Researcher: The target is a MerR family transcriptional regulator from Actinomycetes.

Target sequence: MSARLSAGPPAERTWSVRELADELGVSTRTLRFYEAEGLIAPERQGTARIYRAREHARLKLILRGKRFGMSLVEIADIVNMYDGAKASEKRQLTKLLARLDELGEDLRARQRDLRRTLREVDDVAAECRKRLVELS

Starting antibody Fv: VH: EVQLVQSGAEVKKPGESLRISCKGSGYTSGAFVLEWVRQMPGKGLEWMGDIGLGNSQKTYSPSFQGHVTISADKSISTAYLQWSSLKASDTAMYYCARPVITENELKYYWGQGTLVTVSS VL: DIVMTQTPLSLPVTPGEPASISCKSSQSLYDDDDDSDDLTWYLQKPGQSPQLLIYWGSNRASGVPDRFSGSGSGTDFTLKISRVEAEDVGVYYCQNLRSQFKTFGQGTKLEIK

Folding the sequences together gives this model.
């Protein structure tokens, strides 16, 4: 196990479809979806799909964008920005920042609502426990 | 809706060059994978190859490697199939196609076809 | 390359009767990563682009009538039409999606007798 990790250069690490799906907590169909959408491009040898560090990094960005509720278009913009074409980078960063600010405000509002709801649950539970003691 | 719209029919002579196109629309940023399929007159379907529009990574069928060039322009969501020197045997209908895969479903979208006629 | 072999190549059928088309691959199309067979069936009606009928060996595509069914696994696949209608005329193809080279079968021409 550990000897295999030390035997080759770090830049040559590869993943199978199953290894990558398991590591990232997604189905193999999800990886096929992103492949068909052109967001990732594994190396193909016959029937085999071989994922390298670039695709692993791209998938992490894709999944983060999905957790943020971004559209596939927005996710593609992010992934392509990290691939480093400098033309239009300022415009892309401006769009991304605006979206992130909007998302952050929404998430903070949801957090406040969730904290309020949890406090209400705790209060009602305390009242129920007090009442049960009174009835016993 | 996903749609694939191909360029119009072509009539050419042997030795001429040609580039035909397939433009995708519907919902994507133009990064999707697109495939080319040949159908010679009266014959079956033959898979030629594919290209990822986002990264221009391509695969050719061994039967077509070196005989055609597949390329793309992501900015306009368009893939191309190109010959540097046409032969009469290139006379065929050419389709582009695009898979869409979800957890529970595969869909396959096809262009309307581009008829290429190469006559000596 | 995975070679896809269809039989029969020509299939005359009386309307209302069943039809069956075989597709055999030179290598297994079973994808153990997805637990499914990477095999599709298409119908190409006269003068039209192909249309997807069956995916992953046995799943009917959206809008395809339930008289069409796919079965089989590994290297042997069958498309069945329980009651052939006049609109079913055309050429049927299987295609391997397992390999990077996505080869088609030769096609089966379904005709009304």
């Amino acid at each position: 196990m550990s000897a295999r990790l030390s035997a080759g250069p770090p830049a040559e690490r590869t993943w199978s479809v199953r290894e990558l799906a398991d590591e990232l907590g997604v189905s193999t169909r999800t990886l096929r979806f992103y492949e068909a959408e052109g967001l990732i491009a594994p190396e193909r040898q016959g029937t085999a799909r071989i994922y390298r560090a670039r695709e692993h990094a791209r998938l992490k960005l894709i999944l983060r964008g999905k957790r943020f509720g971004m559209s596939l278009v927005e996710i593609a913009d992010i992934v392509n920005m990290y691939d480093g074409a400098k033309a239009s980078e300022k415009r892309q960063l401006t769009k991304l920042l605006a979206r992130l600010d909007e998302l952050g405000e929404d998430l903070r509002a949801r957090q406040r609502d969730l904290r309020r709801t949890l406090r209400e649950v705790d209060d009602v539970a305390a009242e129920c426990r007090k009442r049960l003691v009174e009835l016993s | 809706e996903v749609q694939l719209v191909q360029s119009g029919a072509e009539v050419k002579k042997p030795g001429e060059s040609l580039r035909i196109s397939c433009k995708g629309s519907g919902y994507t940023s133009g990064a999707f994978v697109l495939e080319w399929v040949r159908q010679m007159p009266g014959k079956g379907l033959e898979w030629m190859g594919d290209i990822g529009l986002g990264n221009s990574q391509k695969t050719y069928s061994p039967s077509f490697q070196g005989h055609v060039t597949i390329s793309a322009d992501k900015s306009i969501s368009t893939a191309y199939l190109q010959w540097s020197s046409l032969k009469a045997s290139d006379t065929a209908m050419y389709y582009c196609a695009r898979p869409v895969i979800t957890e529970n479903e595969l869909k396959y979208y096809w262009g309307q076809g581009t008829l290429v006629t190469v006559s000596s | 390359d995975i070679v896809m072999t269809q039989t029969p190549l020509s299939l005359p059928v009386t309307p209302g009767e069943p039809a069956s088309i075989s597709c055999k691959s030179s290598q297994s199309l079973y994808d153990d990563d997805d637990d499914s067979d990477d095999l599709t069936w298409y119908l190409q009606k006269p003068g039209q682009s192909p249309q997807l009928l069956i995916y992953w060996g046995s799943n009917r595509a959206s809008g395809v009538p339930d008289r069409f069914s796919g079965s089989g696994s590994g290297t042997d696949f069958t498309l069945k039409i329980s009651r052939v209608e006049a609109e079913d005329v055309g050429v049927y193809y299987c295609q391997n999606l397992r390999s990077q080279f996505k080869t088609f079968g030769q096609g089966t021409k379904l005709e009304i007798k």

Modeller: Every structure and outcome here is a model's prediction, not an experimental result.

Researcher: With each chain numbered sequentially, heavy-chain Glu103 in CDR-H3 hydrogen-bonds to target Ser27 and rests against Arg29. Is E103P tolerated without loss of affinity?

Modeller: No, predicted affinity drops, and no reliable binding arrangement emerges. Proline cannot make that hydrogen bond and may also constrain the loop.

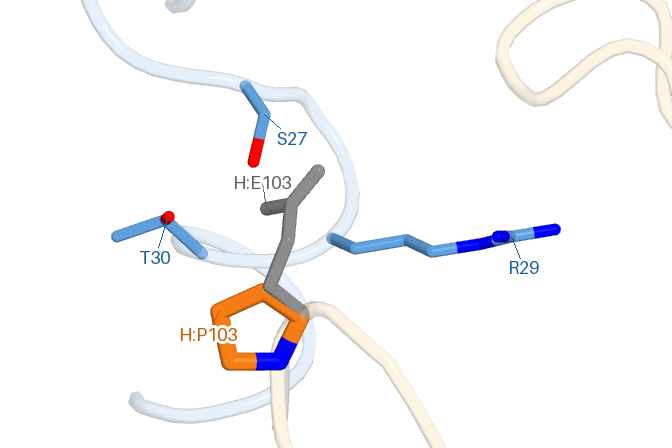
Heavy-chain E103P near Ser27, Arg29 and Thr30, with the old side chain gray, the new one orange and target residues blue. Each close-up shows one of several predicted models, with close polar atoms joined by dashes; the discussion ignores those that don't recur across predictions.

Researcher: Heavy-chain Phe32 in CDR-H1 lies against target Glu37, sharing a backbone hydrogen bond. Light-chain Ser99 in CDR-L3 grazes target Arg44, Gly46 and Thr47. Does heavy-chain F32L + light-chain S99D outperform the starting design?

Modeller: No, it is predicted to underperform. Its placement is uncertain, so contacts cannot explain why.

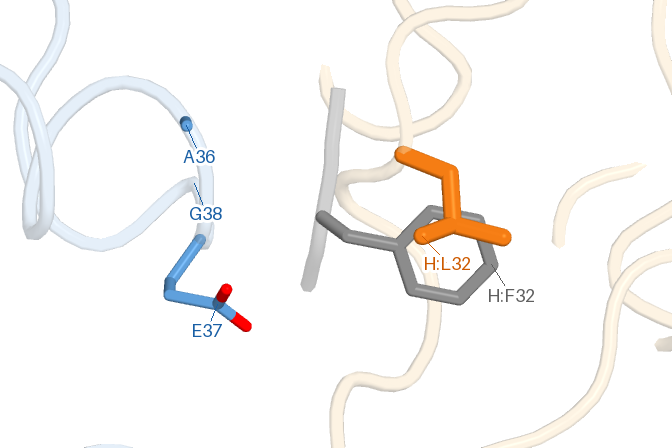
Heavy-chain F32L near target Ala36, Glu37 and Gly38.

Researcher: Light-chain Asp34 in CDR-L1 hydrogen-bonds to target Thr28 and salt-bridges Arg29 and Arg32. Light-chain Arg98 in CDR-L3 touches target Arg44 and Thr47, near positively charged Arg49. Does D34Y + R98M cost us binding?

Modeller: No, predicted binding holds, so the lead is unchanged. The antibody shifts. Tyr34 nestles against target Val17, Thr28, Arg32 and Arg49 and hydrogen-bonds to Glu35, while Met98 keeps only Thr47. Heavy-chain contacts with target Ala36 and Glu37 loosen, so gains and losses may cancel.

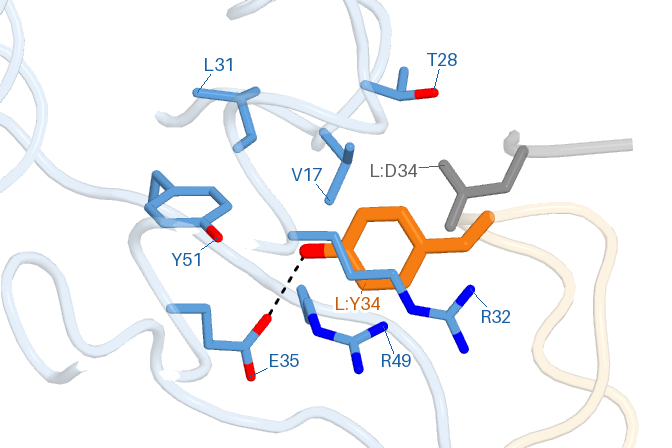
Light-chain D34Y among target Val17, Thr28, Arg32, Glu35 and Arg49.

Researcher: Heavy-chain Val33 touches target Ala36, sharing a backbone hydrogen bond, and heavy-chain Arg98 salt-bridges target Glu37. How does binding shift with V33D + R98K?

Modeller: Downward in the prediction, with no dependable placement. Aspartate may be repelled by the target's Glu35 and Glu37, and lysine may replace arginine's salt bridge poorly.

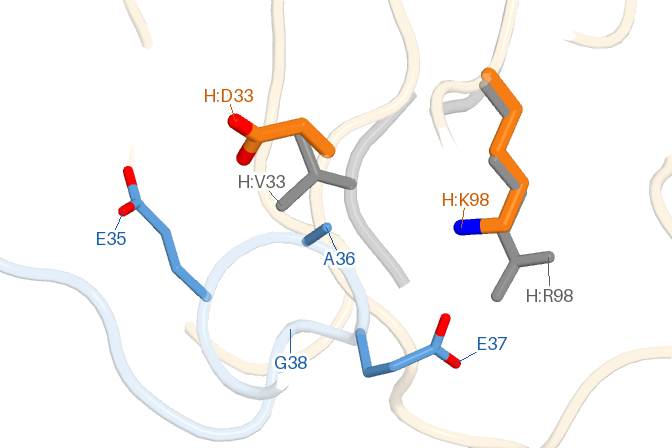
Heavy-chain V33D + R98K, laid onto the earlier design's pose, near target Glu35, Ala36 and Glu37.

Researcher: Light-chain Arg98 makes a backbone hydrogen bond with target Arg44. Light-chain Gln100 leans on Arg44 and bonds backbone to backbone with Gly46. Is binding better after R98N + Q100W?

Modeller: No, it is predicted to be worse, and the complex is poorly defined. Asparagine may be too short, or tryptophan too bulky, for this stretch of the target.

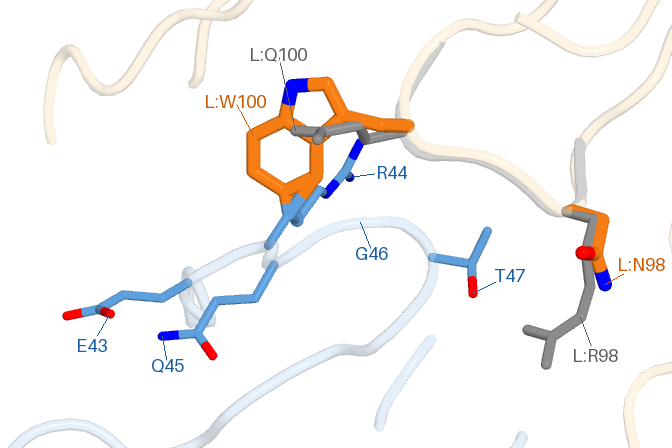
Light-chain R98N + Q100W beside target Arg44, Gly46 and Thr47.

Researcher: In light-chain CDR-L1, Asp32 makes a backbone hydrogen bond with target Arg18, and Ser36 hydrogen-bonds to target Arg29. Is D32S + S36K tolerated?

Modeller: No, computed affinity falls, without a trustworthy structure. Removing an acid and adding a base probably suits this arginine-rich surface poorly.

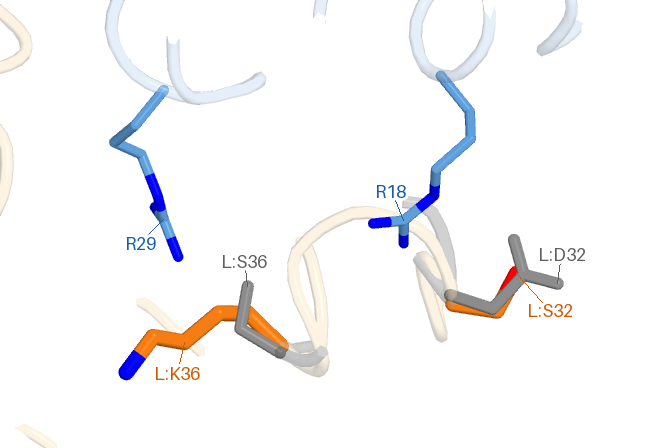
Light-chain D32S + S36K near target Arg18 and Arg29.

Researcher: Heavy-chain Ser29 in CDR-H1 brushes target Val73 and Ala76, while light-chain Asp34 holds target Thr28, Arg29 and Arg32. Does heavy-chain S29I + light-chain D34Y outperform the starting design?

Modeller: Yes, in the prediction, and it becomes the current lead. Ile29 finds no lasting partner here. Tyr34 again sits among target Val17, Thr28, Arg32 and Arg49 and bonds to Glu35, while light-chain Asp31 and Asp33 gain salt bridges to Arg49. The ring plausibly fills space that aspartate cannot, though neither mutation is isolated.

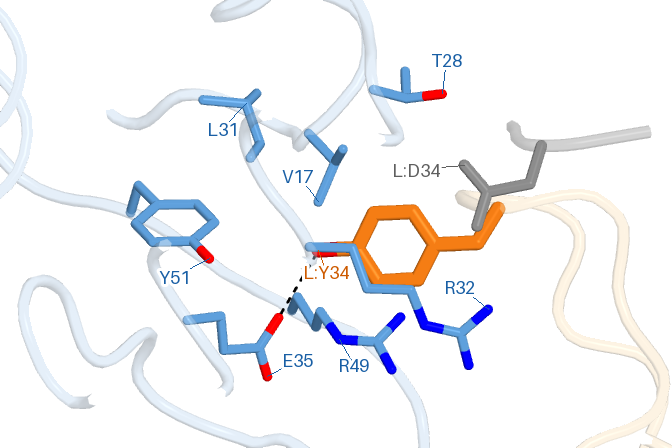
Light-chain D34Y surrounded by target Val17, Thr28, Arg32, Glu35 and Arg49.

Researcher: Heavy-chain Val33 now only skims target Glu35 through Gly38, and light-chain Gln100 rests on target Arg44. Does heavy-chain V33D + light-chain Q100M cost us anything?

Modeller: Yes, modelled binding weakens. Neither new residue keeps a stable contact, and light-chain Arg98 loses its hydrogen bonds to target Arg44 and Thr47. CDR-L3 seems to lose its grip, and aspartate again may be unwelcome near acids.

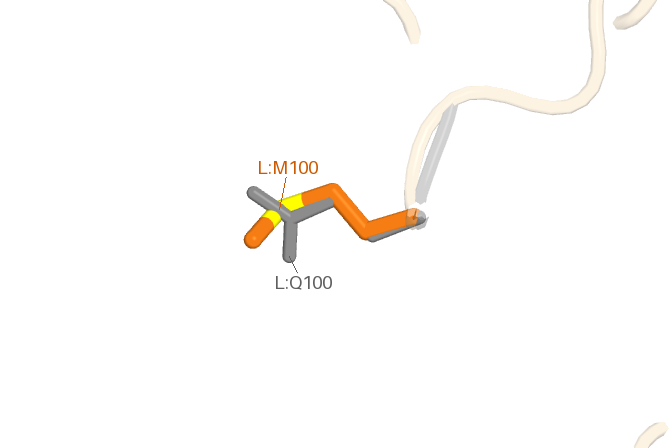
Light-chain Q100M, with the old binder laid onto the new pose and no target residue close enough to draw.

Researcher: Heavy-chain Phe32 retains its backbone bond to target Glu37, and light-chain Asp32 its bond to target Arg18. Which way does binding move, if at all, with heavy-chain F32P + light-chain D32N?

Modeller: Upward, by prediction, making this the current lead. Asn32 keeps the backbone bond to Arg18, which apparently needs no negative charge. Pro32 makes no persistent contact. It may stiffen CDR-H1, but the contacts don't explain the gain.

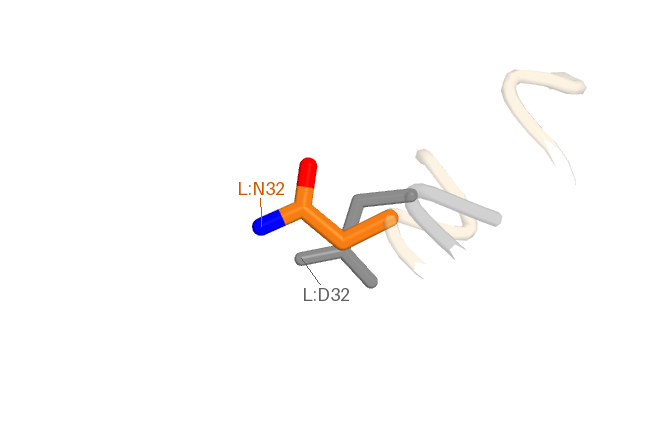
Light-chain D32N, with no target residue near enough to be shown.

Researcher: Heavy-chain Val100 in CDR-H3 has no consistent target contact. Is binding better after V100T, or not?

Modeller: Predicted to be better, yes, and this is now the current lead. Threonine is about valine's size but carries a hydroxyl, which hydrogen-bonds to target Glu37 and likely drives the gain. Light-chain Asp38 also gains a salt bridge to target Arg49.

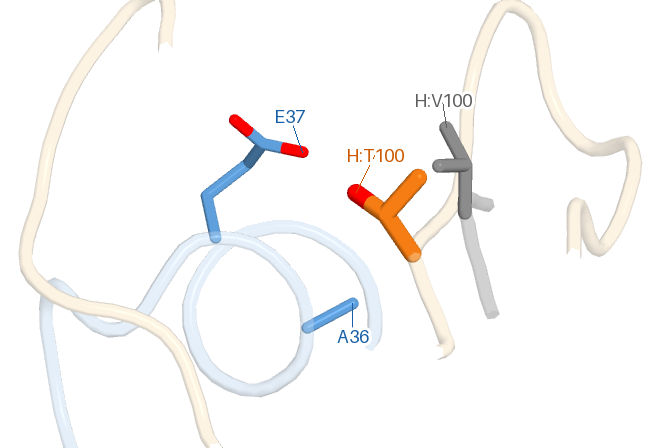
Heavy-chain V100T beside target Ala36 and Glu37.

Researcher: Light-chain Ser36 now hydrogen-bonds to target Arg32. Is S36E tolerated without loss of affinity?

Modeller: No, expected affinity declines. Glu36 salt-bridges target Arg29 instead, but light-chain Asp38 loses Arg49 and light-chain Gln100 lies less snugly on Gly46. Even with a favorable charge, the longer side chain seems to disturb the wider fit.

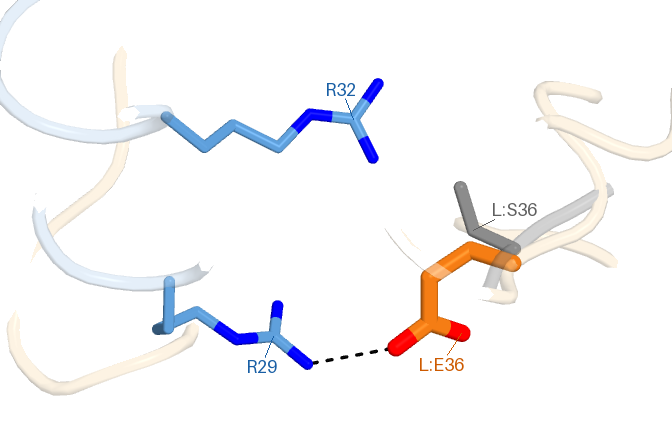
Light-chain S36E near target Arg29 and Arg32.

Researcher: Heavy-chain Pro99 just reaches target Ala36, and light-chain Ser99 skirts target Arg44, Gly46 and Thr47. Does heavy-chain P99S + light-chain S99L outperform the current lead?

Modeller: No, it underperforms in the model. The new serine has no steady partner, and the leucine only grazes Thr47. Light-chain Asp35 and Asp38 lose salt bridges to target Arg18 and Arg49. The original residues may help shape their loops.

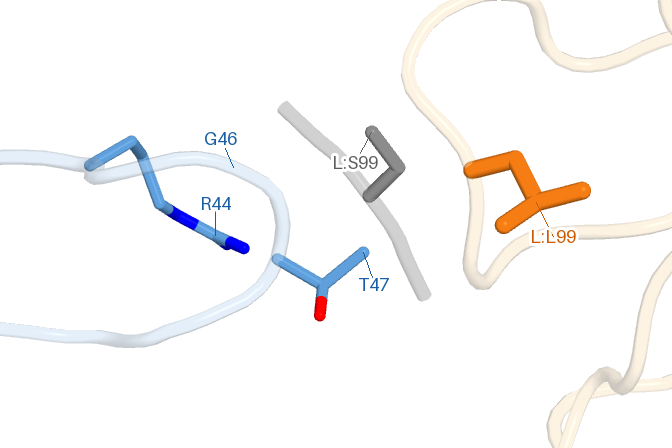
Light-chain S99L near target Arg44, Gly46 and Thr47.

Researcher: Light-chain Tyr34 sits between target Val17, Thr28, Arg32, Glu35 and Arg49, and light-chain Gln100 lies along target Arg44 through Gly46. Does Y34D + Q100I cost us binding?

Modeller: Yes, the predicted loss is large, and no convincing complex forms. Losing the ring probably leaves a gap, and branched isoleucine may fit poorly. Either could be responsible.

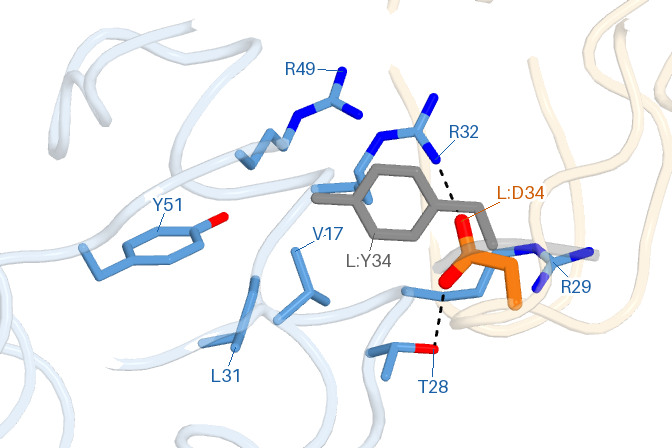
Light-chain Y34D among target Val17, Thr28, Arg29, Arg32 and Arg49.

Researcher: Heavy-chain Asn55 in CDR-H2 lightly touches target Ala41, and light-chain Ser36 bonds to target Arg32. How does binding shift with heavy-chain N55M + light-chain S36A?

Modeller: Sharply downward, the model predicts. Met55 settles against target Ile40, Ala41 and Arg58, but Ala36 cannot make serine's hydrogen bond. Light-chain Trp56 loses target Arg32, light-chain Asp38 loses Arg49, and heavy-chain Ile29 loses a contact it had acquired with Leu39. The missing hydroxyl or the bulkier methionine may unseat the antibody.

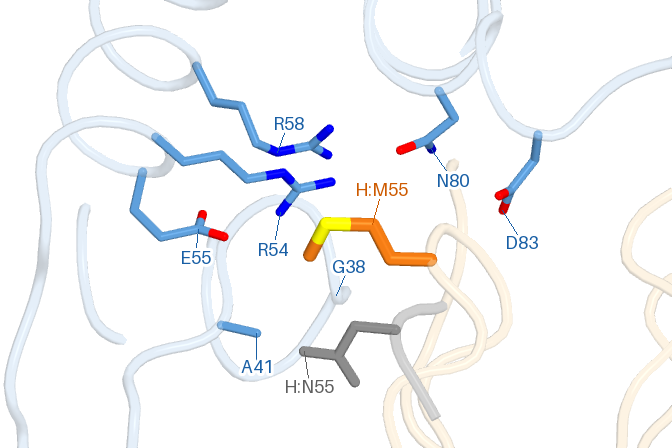
Heavy-chain N55M near target Gly38, Ala41 and Arg58.

Researcher: Heavy-chain Thr100 bonds to target Glu37, and light-chain Arg98 to target Arg44 and Thr47. Is binding better after heavy-chain T100V + light-chain R98N?

Modeller: No, it is predicted to be far worse, with no reliable placement. Valine gives up the helpful hydroxyl, and asparagine may again be too short.

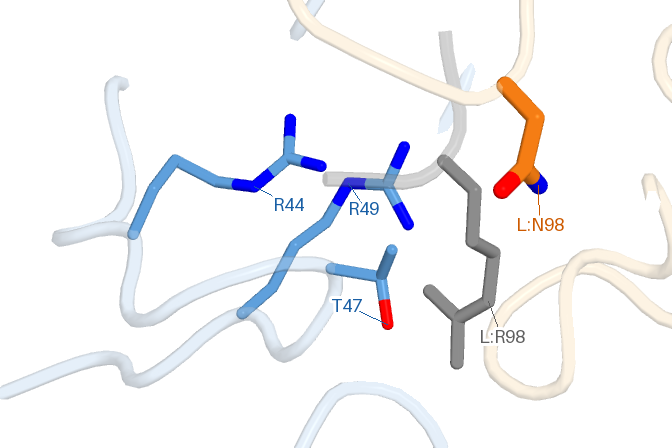
Light-chain R98N near target Arg44, Thr47 and Arg49.

Researcher: Which design is best overall?

Modeller: The one carrying heavy-chain S29I + F32P + V100T and light-chain D32N + D34Y. It is predicted to bind far better than the start, with moderate confidence in its interface.

Final sequence: VH: EVQLVQSGAEVKKPGESLRISCKGSGYTIGAPVLEWVRQMPGKGLEWMGDIGLGNSQKTYSPSFQGHVTISADKSISTAYLQWSSLKASDTAMYYCARPTITENELKYYWGQGTLVTVSS VL: DIVMTQTPLSLPVTPGEPASISCKSSQSLYDNDYDSDDLTWYLQKPGQSPQLLIYWGSNRASGVPDRFSGSGSGTDFTLKISRVEAEDVGVYYCQNLRSQFKTFGQGTKLEIK

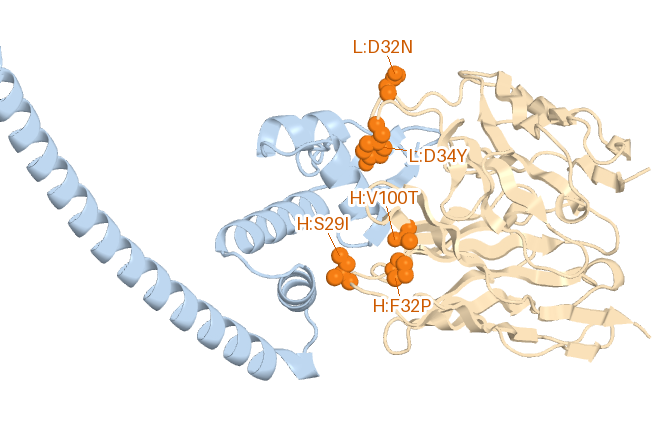
The final complex, with the target pale blue, the binder pale orange and side chains that differ from the start as orange spheres.

Researcher: What does this target want from a binder?

Modeller: The predictions favor an acidic light-chain CDR-L1, with Asp31, Asp33, Asp35 and Asp38 facing target Arg18, Arg32 and Arg49. Within that loop, they favor tyrosine at 34, reaching target Val17 and Glu35, and a small hydroxyl at 36. Light-chain Arg98 and Gln100 hold target Arg44 through Thr47, despite the like charges around Arg98.

On the heavy chain, they favor Arg98 and Thr100 as polar partners for target Glu37, with hydrophobic Ile29 against Leu39 and Leu72, and Ile101 against Arg32 and Ala36.

They disfavor proline at heavy-chain 103 and glutamate at light-chain 36. On evidence from paired mutations only, they also argue against aspartate at heavy-chain 33, asparagine at light-chain 98, lysine or alanine at light-chain 36, and hydrophobic replacements for light-chain Gln100.